The target was the small subunit of a bacterial 3-isopropylmalate dehydratase: MFVSKGKVWKFGDNISTDHIKPGFTRGTTIKEQAQYCMRAIRPEFAQQVKPGDVIVGGRNFGCGSSRPAAQNFMALGIGCAVAESFSRLFFRSSINLGFPLLYCSGVSGAFDEGDVLEADFESGVVRNLTSGKVLQAEPLLDVPMRILRAGGVVEILRKEYQKSGTHA

The starting design was a 74-residue minibinder: MSFIEEFLDELEDLDTEEMFKAIKKFMKKYLRKNPDLSSKKRKFIESIIKKLEESDDMLELVYYFKKFLKIINQ

Predicted starting complex, target first:
């Protein structure tokens, strides 16, 4: 069973990859870049977010470049993002990183900041454990799920290398 | 075999397009560093590189990386 559960940080529409991973941090470590996650719109976020917390977003979440912006969420310990919709590039890059996402129509209206969200990525069931509301997201297809369970594409490649016996 | 492990670590900050470029570059470097490869192995690796040039599908990337590992291990 693949499930995330945590406190909601709520964002609106059109959250860009530059909001998540500002371009001025390019060339620094992932740990350093994570300290600037959302700084332009939520300056307290990187310092106050706790491991296991989750993102609720509006429409077109992750718009902008193809940069792997979800690395900042992963470095901060964010368990998943659930949004009204995602940009295609952000969705693909996030799955490839091993970061769980669900497209969930109505999620913005169903959650307030600080509510507890539980998402089951196999079934697509999204629960507001604070209010008792239950939503049905689009379940992830088999390939995205395989990538997520493996911890991302690079982890899949590492496992293939290990299985190959090329090293020993 | 830190060479392949080190390369895999370099992929973690790359987007999809950058990752395809990096893997193709790595395979080309392998060909240059192994001039004694049989003609059959060399042509097979070259065909993999060409397939990756035509692809933007991460599953194909994984598939061809697996085939690359298999051929260099023979």
């Amino acid at each position: 069973m693949f499930v995330s559960k945590g406190k909601v940080w709520k964002f609106g529409d059109n959250i860009s990859t530059d909001h998540i991973k500002p371009g001025f941090t390019r060339g620094t470590t992932i740990k350093e870049q994570a300290q600037y996650c959302m700084r332009a719109i939520r300056p307290e976020f990187a310092q106050q977010v706790k491991p296991g917390d989750v993102i609720v977003g509006g429409r077109n979440f992750g718009c902008g470049s193809s940069r792997p912006a979800a690395q900042n969420f992963m470095a901060l310990g964010i368990g998943c993002a659930v949004a009204e919709s995602f940009s295609r590039l952000f969705f693909r890059s996030s799955i490839n990183l091993g970061f769980p996402l669900l497209y969930c129509s109505g999620v913005s209206g169903a959650f307030d900041e600080g509510d507890v969200l539980e998402a089951d990525f196999e079934s697509g069931v999204v629960r507001n454990l604070t209010s008792g509301k239950v939503l049905q997201a689009e379940p992830l297809l088999d390939v995205p799920m395989r990538i997520l369970r493996a911890g991302g594409v690079v982890e899949i490649l590492r496992k293939e290398y290990q299985k190959s016996g090329t090293h020993a | 075999m830190s060479f392949i492990e080190e390369f895999l670590d370099e992929l973690e900050d790359l987007d999809t397009e950058e990752m395809f470029k990096a893997i193709k570059k790595f395979m080309k470097k392998y060909l240059r560093k192994n001039p004694d490869l049989s003609s059959k192995k060399r042509k097979f690796i070259e065909s993999i590189i060409k397939k990756l040039e035509e692809s933007d599908d991460m599953l194909e990337l994984v598939y061809y990386f697996k085939k690359f590992l298999k051929i260099i291990n023979q």

The site centred on the target's C-terminal helix, from V153 to S164. The binder's first helix met the target's L157, R158 and Y161, while its fourth ran along V153, I156, L157, E160, Y161 and S164. The loop after the binder's first helix reached the target's S66 and Q71.

All structures and effects described here were predicted, and none rests on a binding measurement. Each mutant carried several replacements in the binder and was compared with the parent, the best design up to that point.

## Mutant 1: positions 4, 11 and 14

I4→V, L11→H and L14→I gave a large predicted loss. In the parent, I4 rested against the target's Y161, while L11 and L14 only grazed the target. The mutant could not be placed reliably. Valine may have covered less of the tyrosine ring, and histidine brought polarity close to the target's hydrophobic V154 and L157.

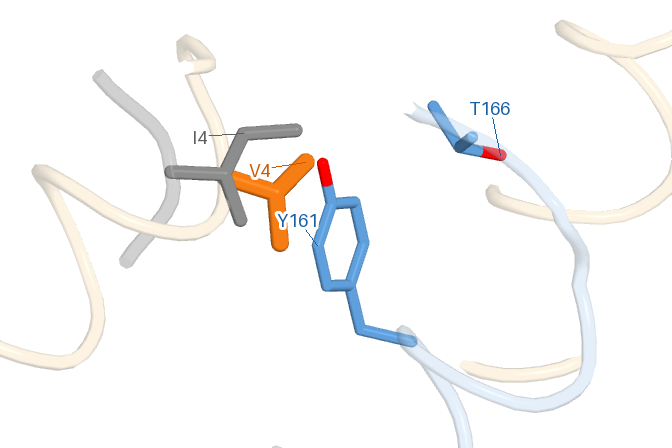
I4→V beside the target's Y161 and T166, with the old side chain gray, the new one orange and target residues blue. Each close-up shows one of several predicted models, with close polar atoms joined by dashes; the text follows the consensus of the predictions, so the two can differ.

## Mutant 2: positions 1, 8 and 69

With M1→S, L8→Y and L69→N, the predicted loss was large. M1 had made no lasting contact, but the two leucines, on the first and fourth helices, both touched the target's Y161. No dependable binding mode emerged. A bulky tyrosine and a small polar asparagine may both have been poor substitutes on this nonpolar surface.

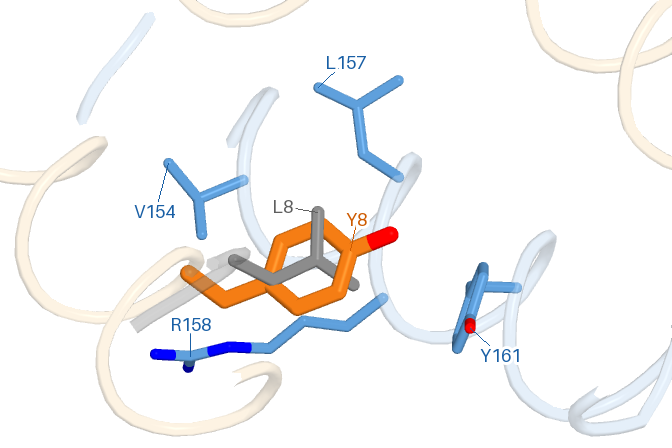
L8→Y with the target's V154, L157, R158 and Y161.

## Mutant 3: positions 14, 15, 16 and 62

L14→R, D15→E, T16→K and V62→I also produced a large predicted loss. D15 had hydrogen-bonded to the target's S66, and V62 had lain against its I156. The new arrangement was uncertain, although the lysine at 16 could have been repelled by the target's nearby R92.

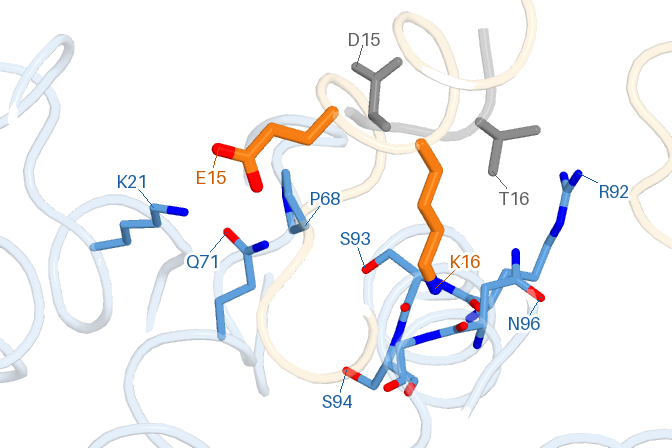
D15→E and T16→K laid onto the parent's pose, near the target's S93, R92, N96 and P68.

## Mutant 4: positions 4, 58 and 69

A large predicted loss followed I4→F, M58→F and L69→Y. I4 and L69 had flanked the target's Y161, and M58 had met its N96 and V153. The mutant found no clear position, perhaps because three rigid rings could not fit where aliphatic side chains had.

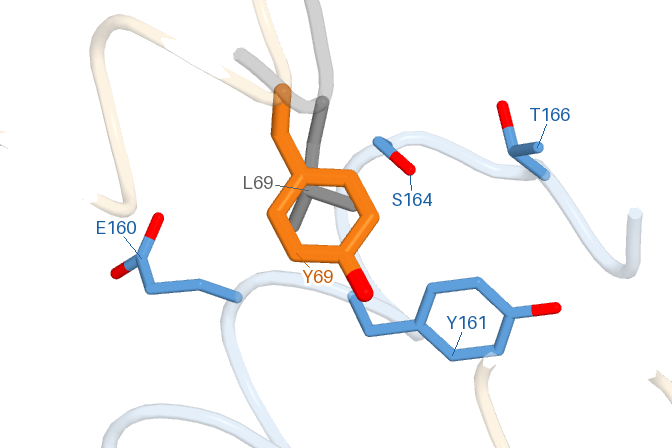
L69→Y with the target's E160, Y161, S164 and T166.

## Mutant 5: positions 4, 5, 14 and 69

Combining I4→V, E5→R, L14→V and L69→Q led to a large predicted loss. Three of the original residues, I4, E5 and L69, had touched the target's Y161. The new contacts were unresolved, but less hydrophobic cover for that ring and a positive charge near the target's R158 were both plausible costs.

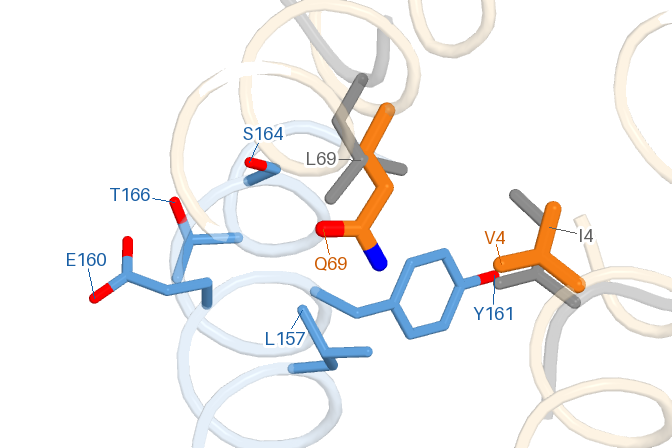
L69→Q and I4→V around the target's L157, Y161 and T166.

## Mutant 6: positions 14, 65 and 69

For L14→M, F65→K and L69→H, the result was a large predicted loss. F65 had covered the target's L157, one helical turn from the surface under L69. No trustworthy complex was obtained, possibly because charged and polar groups had entered the hydrophobic face of the fourth helix.

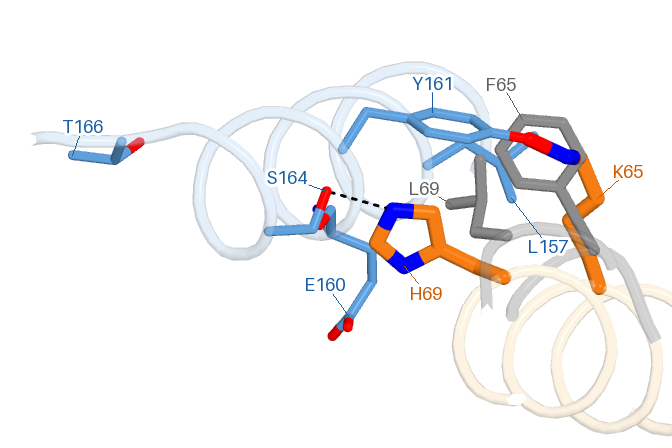
L69→H and F65→K facing the target's L157, E160, Y161 and S164.

## Mutant 7: positions 8, 9 and 69

L8→F, D9→E and L69→M brought a predicted loss. F8 kept the leucine's contacts and added the target's V154, but E9 lost the salt bridge to its R158, and M69 no longer reached its E160. The binder's D13 also gave up a hydrogen bond to the target's Q71. New contacts, including a salt bridge from the binder's E18 to the target's R26, apparently did not compensate.

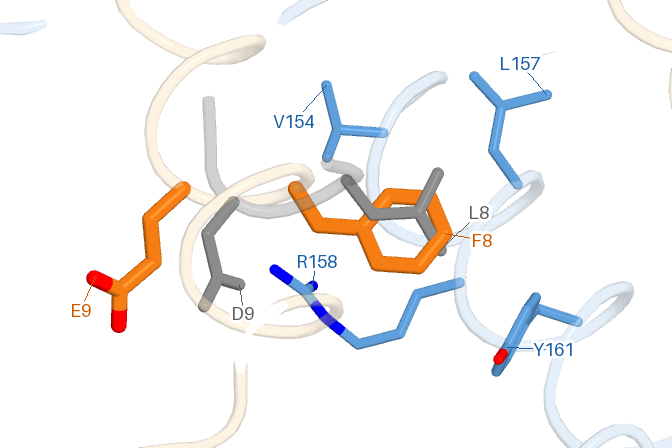
L8→F and D9→E beside the target's V154, L157, R158 and Y161.

## Mutant 8: positions 9, 11 and 59

D9→E, L11→A and L59→H left the prediction essentially unchanged, and the parent was retained. E9 again only brushed the target's R158, A11 stayed peripheral, and H59 traded contact with the target's V143 for a faint approach to R146. Gains elsewhere, including a hydrogen bond from the binder's E5 to the target's Y161, may have offset these changes. The salt bridge at position 9 thus seemed dispensable here.

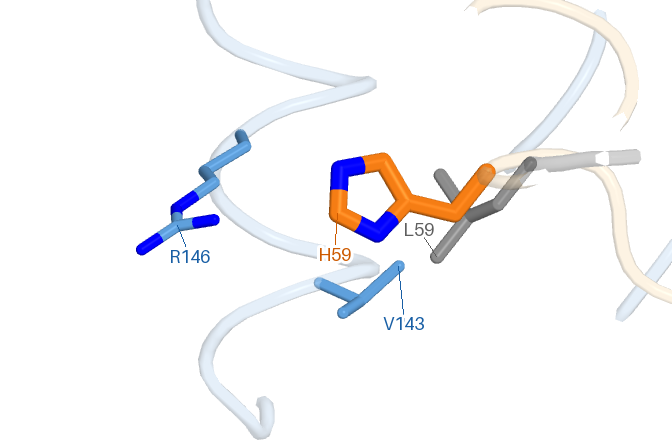
L59→H near the target's V143 and R146.

## Mutant 9: positions 1, 13 and 66

M1→S, D13→G and K66→R yielded a predicted gain, and this mutant became the parent. Where methionine had made no lasting contact, S1 formed a backbone hydrogen bond with the target's Y161 and touched its A168. R66 kept the lysine's contact with the target's E160 and added a salt bridge, an interaction well suited to arginine's broad guanidinium group. These additions may have outweighed the hydrogen bond to the target's Q71 that disappeared with D13.

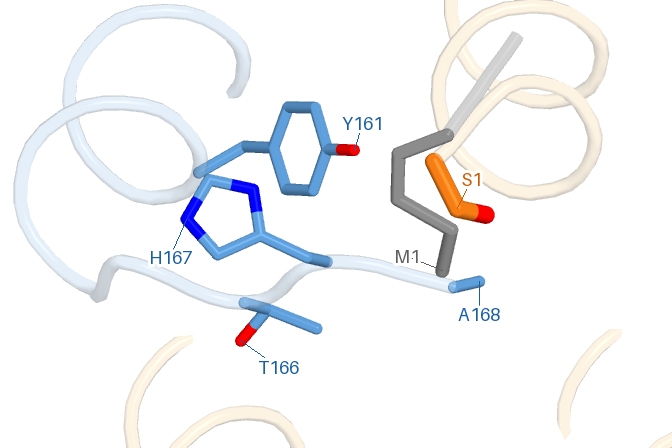
M1→S with the target's Y161, T166, H167 and A168.

## Mutant 10: positions 2, 12, 16 and 59

A predicted gain came from S2→D, E12→L, T16→A and L59→M, and all four were carried forward. E12 had formed a salt bridge with the target's R158 but also lay close to its negatively charged E155. Leucine removed that like-charge pairing and kept the contact with the target's V154, while the binder's E5 took up a salt bridge with R158. This exchange offered a plausible, though untested, explanation. A16 lost the threonine's hydrogen bond to the target's N96, M59 remained against its V143, and D2 made no persistent contact.

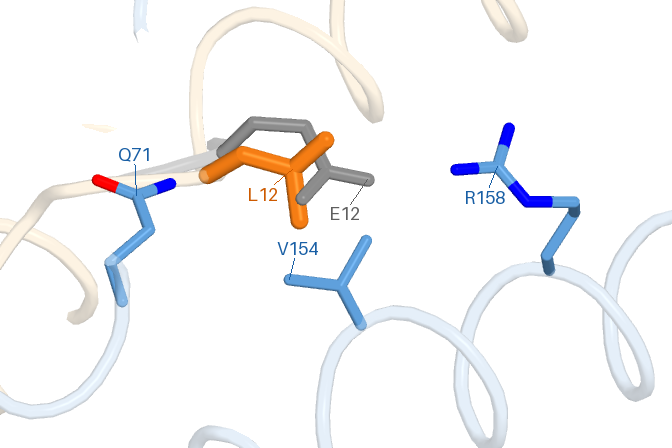
E12→L among the target's Q71, V154 and R158.

## Mutant 11: positions 3, 4, 14 and 15

F3→E, I4→K, L14→Y and D15→G caused a large predicted loss. In the new parent, F3 and I4 lay against the target's A168 and Y161. The mutant's placement was unreliable. Charging both hydrophobic positions may have hurt, as may removing the aspartate that bonded to the target's S66.

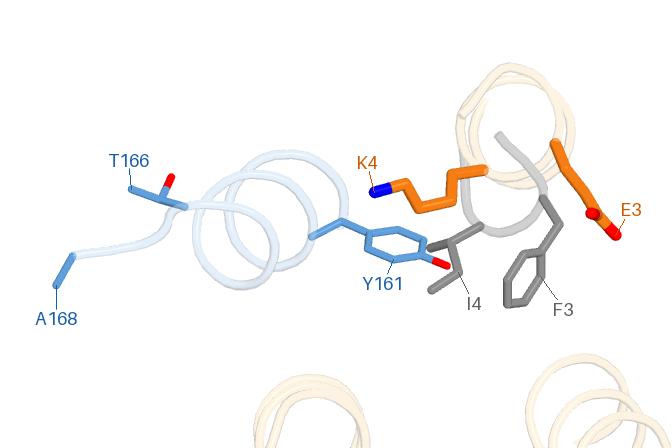
I4→K and F3→E near the target's Y161, T166 and A168.

## Mutant 12: positions 1, 9, 15 and 73

The replacements S1→N, D9→N, D15→E and N73→Q resulted in a predicted loss. N1 lost the serine's hold on the target's Y161 and H167, and N9 reduced the salt bridge with its R158 to a hydrogen bond. E15 and Q73 preserved their hydrogen bonds, although Q73 left the target's T166. The binder's F3 and E5 also lost contacts, suggesting that its N-terminal end had loosened.

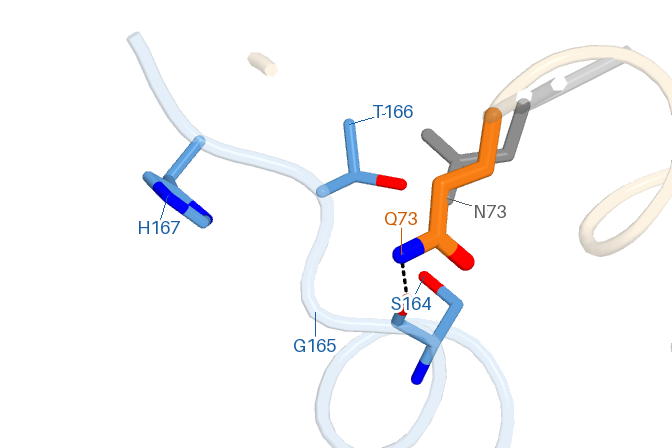
N73→Q beside the target's S164, G165, T166 and H167.

## Mutant 13: positions 15, 66 and 69

The predicted loss from D15→V, R66→H and L69→F was large. No well-defined complex remained to inspect. Valine could not reproduce the side-chain hydrogen bond to the target's S66, and a short, mostly neutral histidine was unlikely to maintain the salt bridge with its E160. Phenylalanine may also have fitted poorly beside the target's Y161.

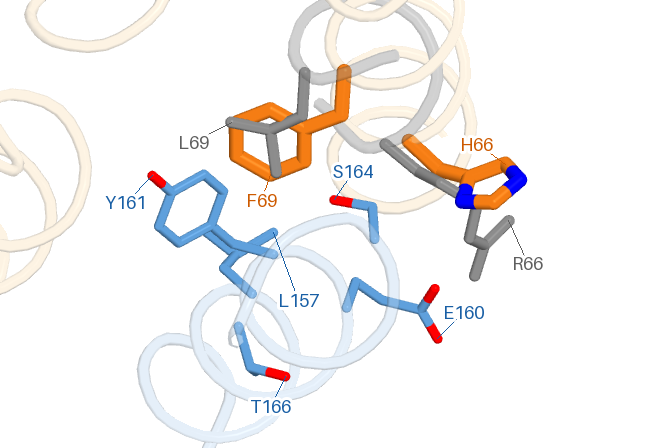
L69→F and R66→H with the target's L157, E160, Y161 and S164.

## Mutant 14: positions 1, 9, 66 and 73

Together, S1→L, D9→Y, R66→N and N73→Q gave a large predicted loss. L1 lost hold of the target, Y9 and N66 forfeited the salt bridges to its R158 and E160, and Q73 no longer hydrogen-bonded to its S164 backbone. The binder's L69 also slipped from the target's E160 and S164. Removing so many polar anchors probably outweighed the new contacts with the target's V153.

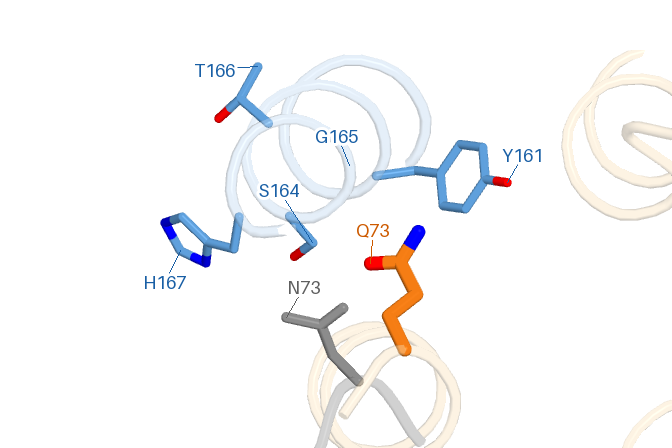
N73→Q with the target's Y161, S164, T166 and H167.

## Mutant 15: positions 3, 4, 11 and 12

F3→E, I4→L, L11→P and L12→V incurred a large predicted loss. E3 left the target's A168, L4 only skimmed its Y161, and V12 came away from its V154. The binder's E5 lost its salt bridge, and D15 parted from the target's S66. Proline, which lacks a backbone amide hydrogen, may have distorted the first helix and the loop beyond it.

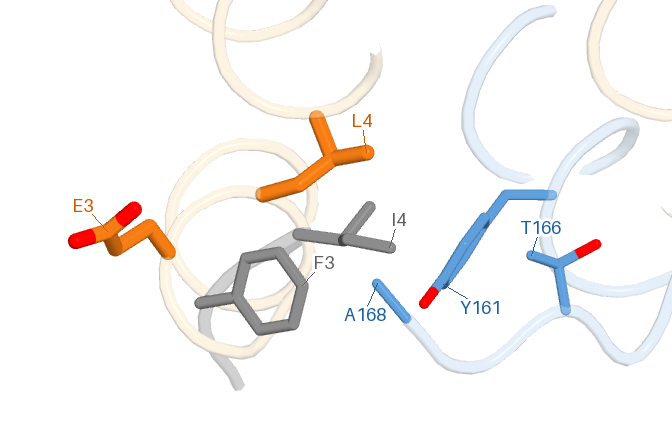
I4→L and F3→E beside the target's Y161, T166 and A168.

## Mutant 16: positions 5, 11, 14 and 65

A large predicted loss accompanied E5→D, L11→K, L14→Y and F65→Y. E5 had engaged the target's R158 and Y161, and F65 its L157. The mutant's contacts could not be established. Aspartate may have been too short to serve both partners, while the lysine charge and the tyrosine hydroxyl at 65 may have been unwelcome near the target's L157.

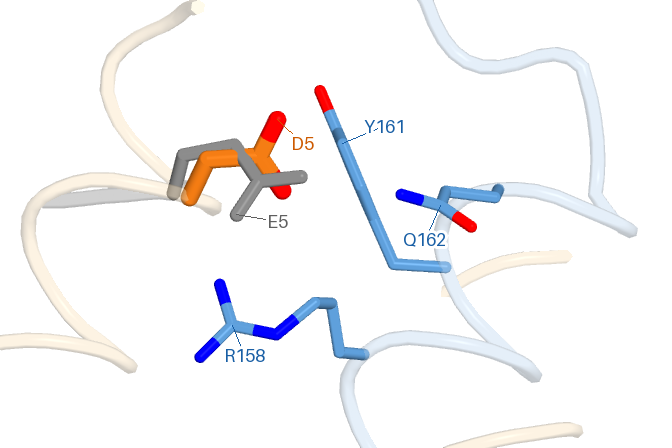
E5→D near the target's R158, Y161 and Q162.

## Mutant 17: positions 13, 28 and 39

With G13→S, K28→R and S39→G, there was no appreciable predicted change, so the parent stood. Like the glycine, S13 only grazed the target's P68 and Q71, and it also approached the target's I30. Positions 28 and 39 had no lasting contact before or after, consistent with their tolerance.

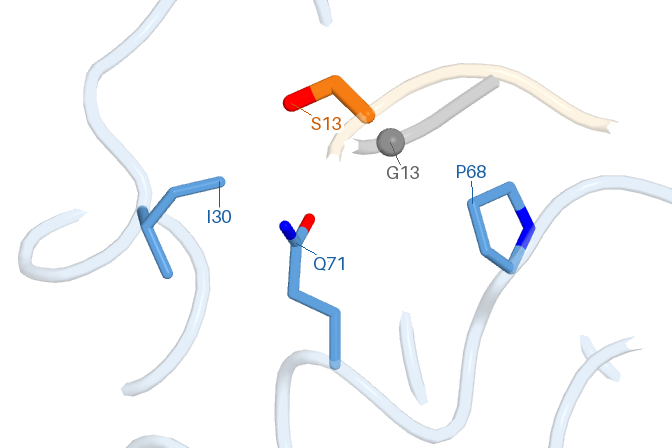
G13→S near the target's I30, P68 and Q71.

## The resulting design

The best design was mutant 10, which carried M1→S, S2→D, E12→L, D13→G, T16→A, L59→M and K66→R. It showed a large predicted gain over the start, with a confidently modelled interface.

Its sequence was: SDFIEEFLDELLGLDAEEMFKAIKKFMKKYLRKNPDLSSKKRKFIESIIKKLEESDDMMELVYYFRKFLKIINQ

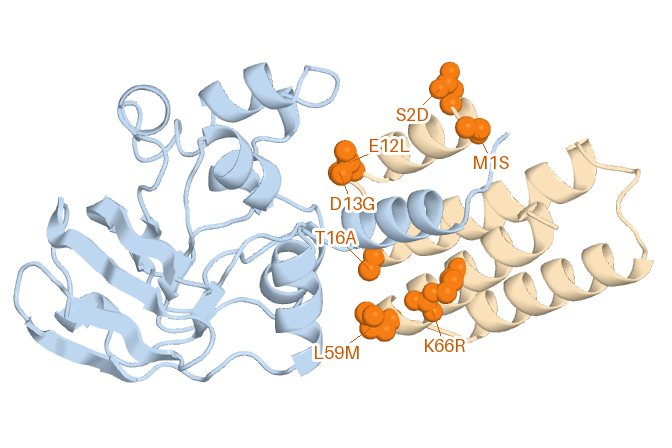
The final complex, with the target pale blue, the binder pale orange and side chains that differ from the start as orange spheres.

## What the target favored

Because no replacement was tested alone, the preferences at individual positions remained inferences. The predictions favored a hydrophobic face against the target's C-terminal helix: the binder's I4, L8 and L69 around Y161, its V62 and F65 over I156 and L157, and its L12 and M58 against V154 and V153. Every mutant that altered position 4 or 69 was a predicted loss, whether the new side chain was polar, aromatic or similarly aliphatic. So was every mutant that altered L14, although that residue's slight contact did not explain the pattern.

Around this face, the predictions favored complementary charge, with acidic residues at binder positions 5 and 9 for the target's R158, arginine at 66 for its E160, and a neutral residue at 12 near its E155. The binder's short polar residues S1, D15 and N73 supplied hydrogen bonds to the target's Y161, S66 and S164. Positions 13 and 59 appeared more tolerant. The predictions argued against putting charges or larger rings into the hydrophobic face, placing proline in the first helix, or removing several polar anchors at once.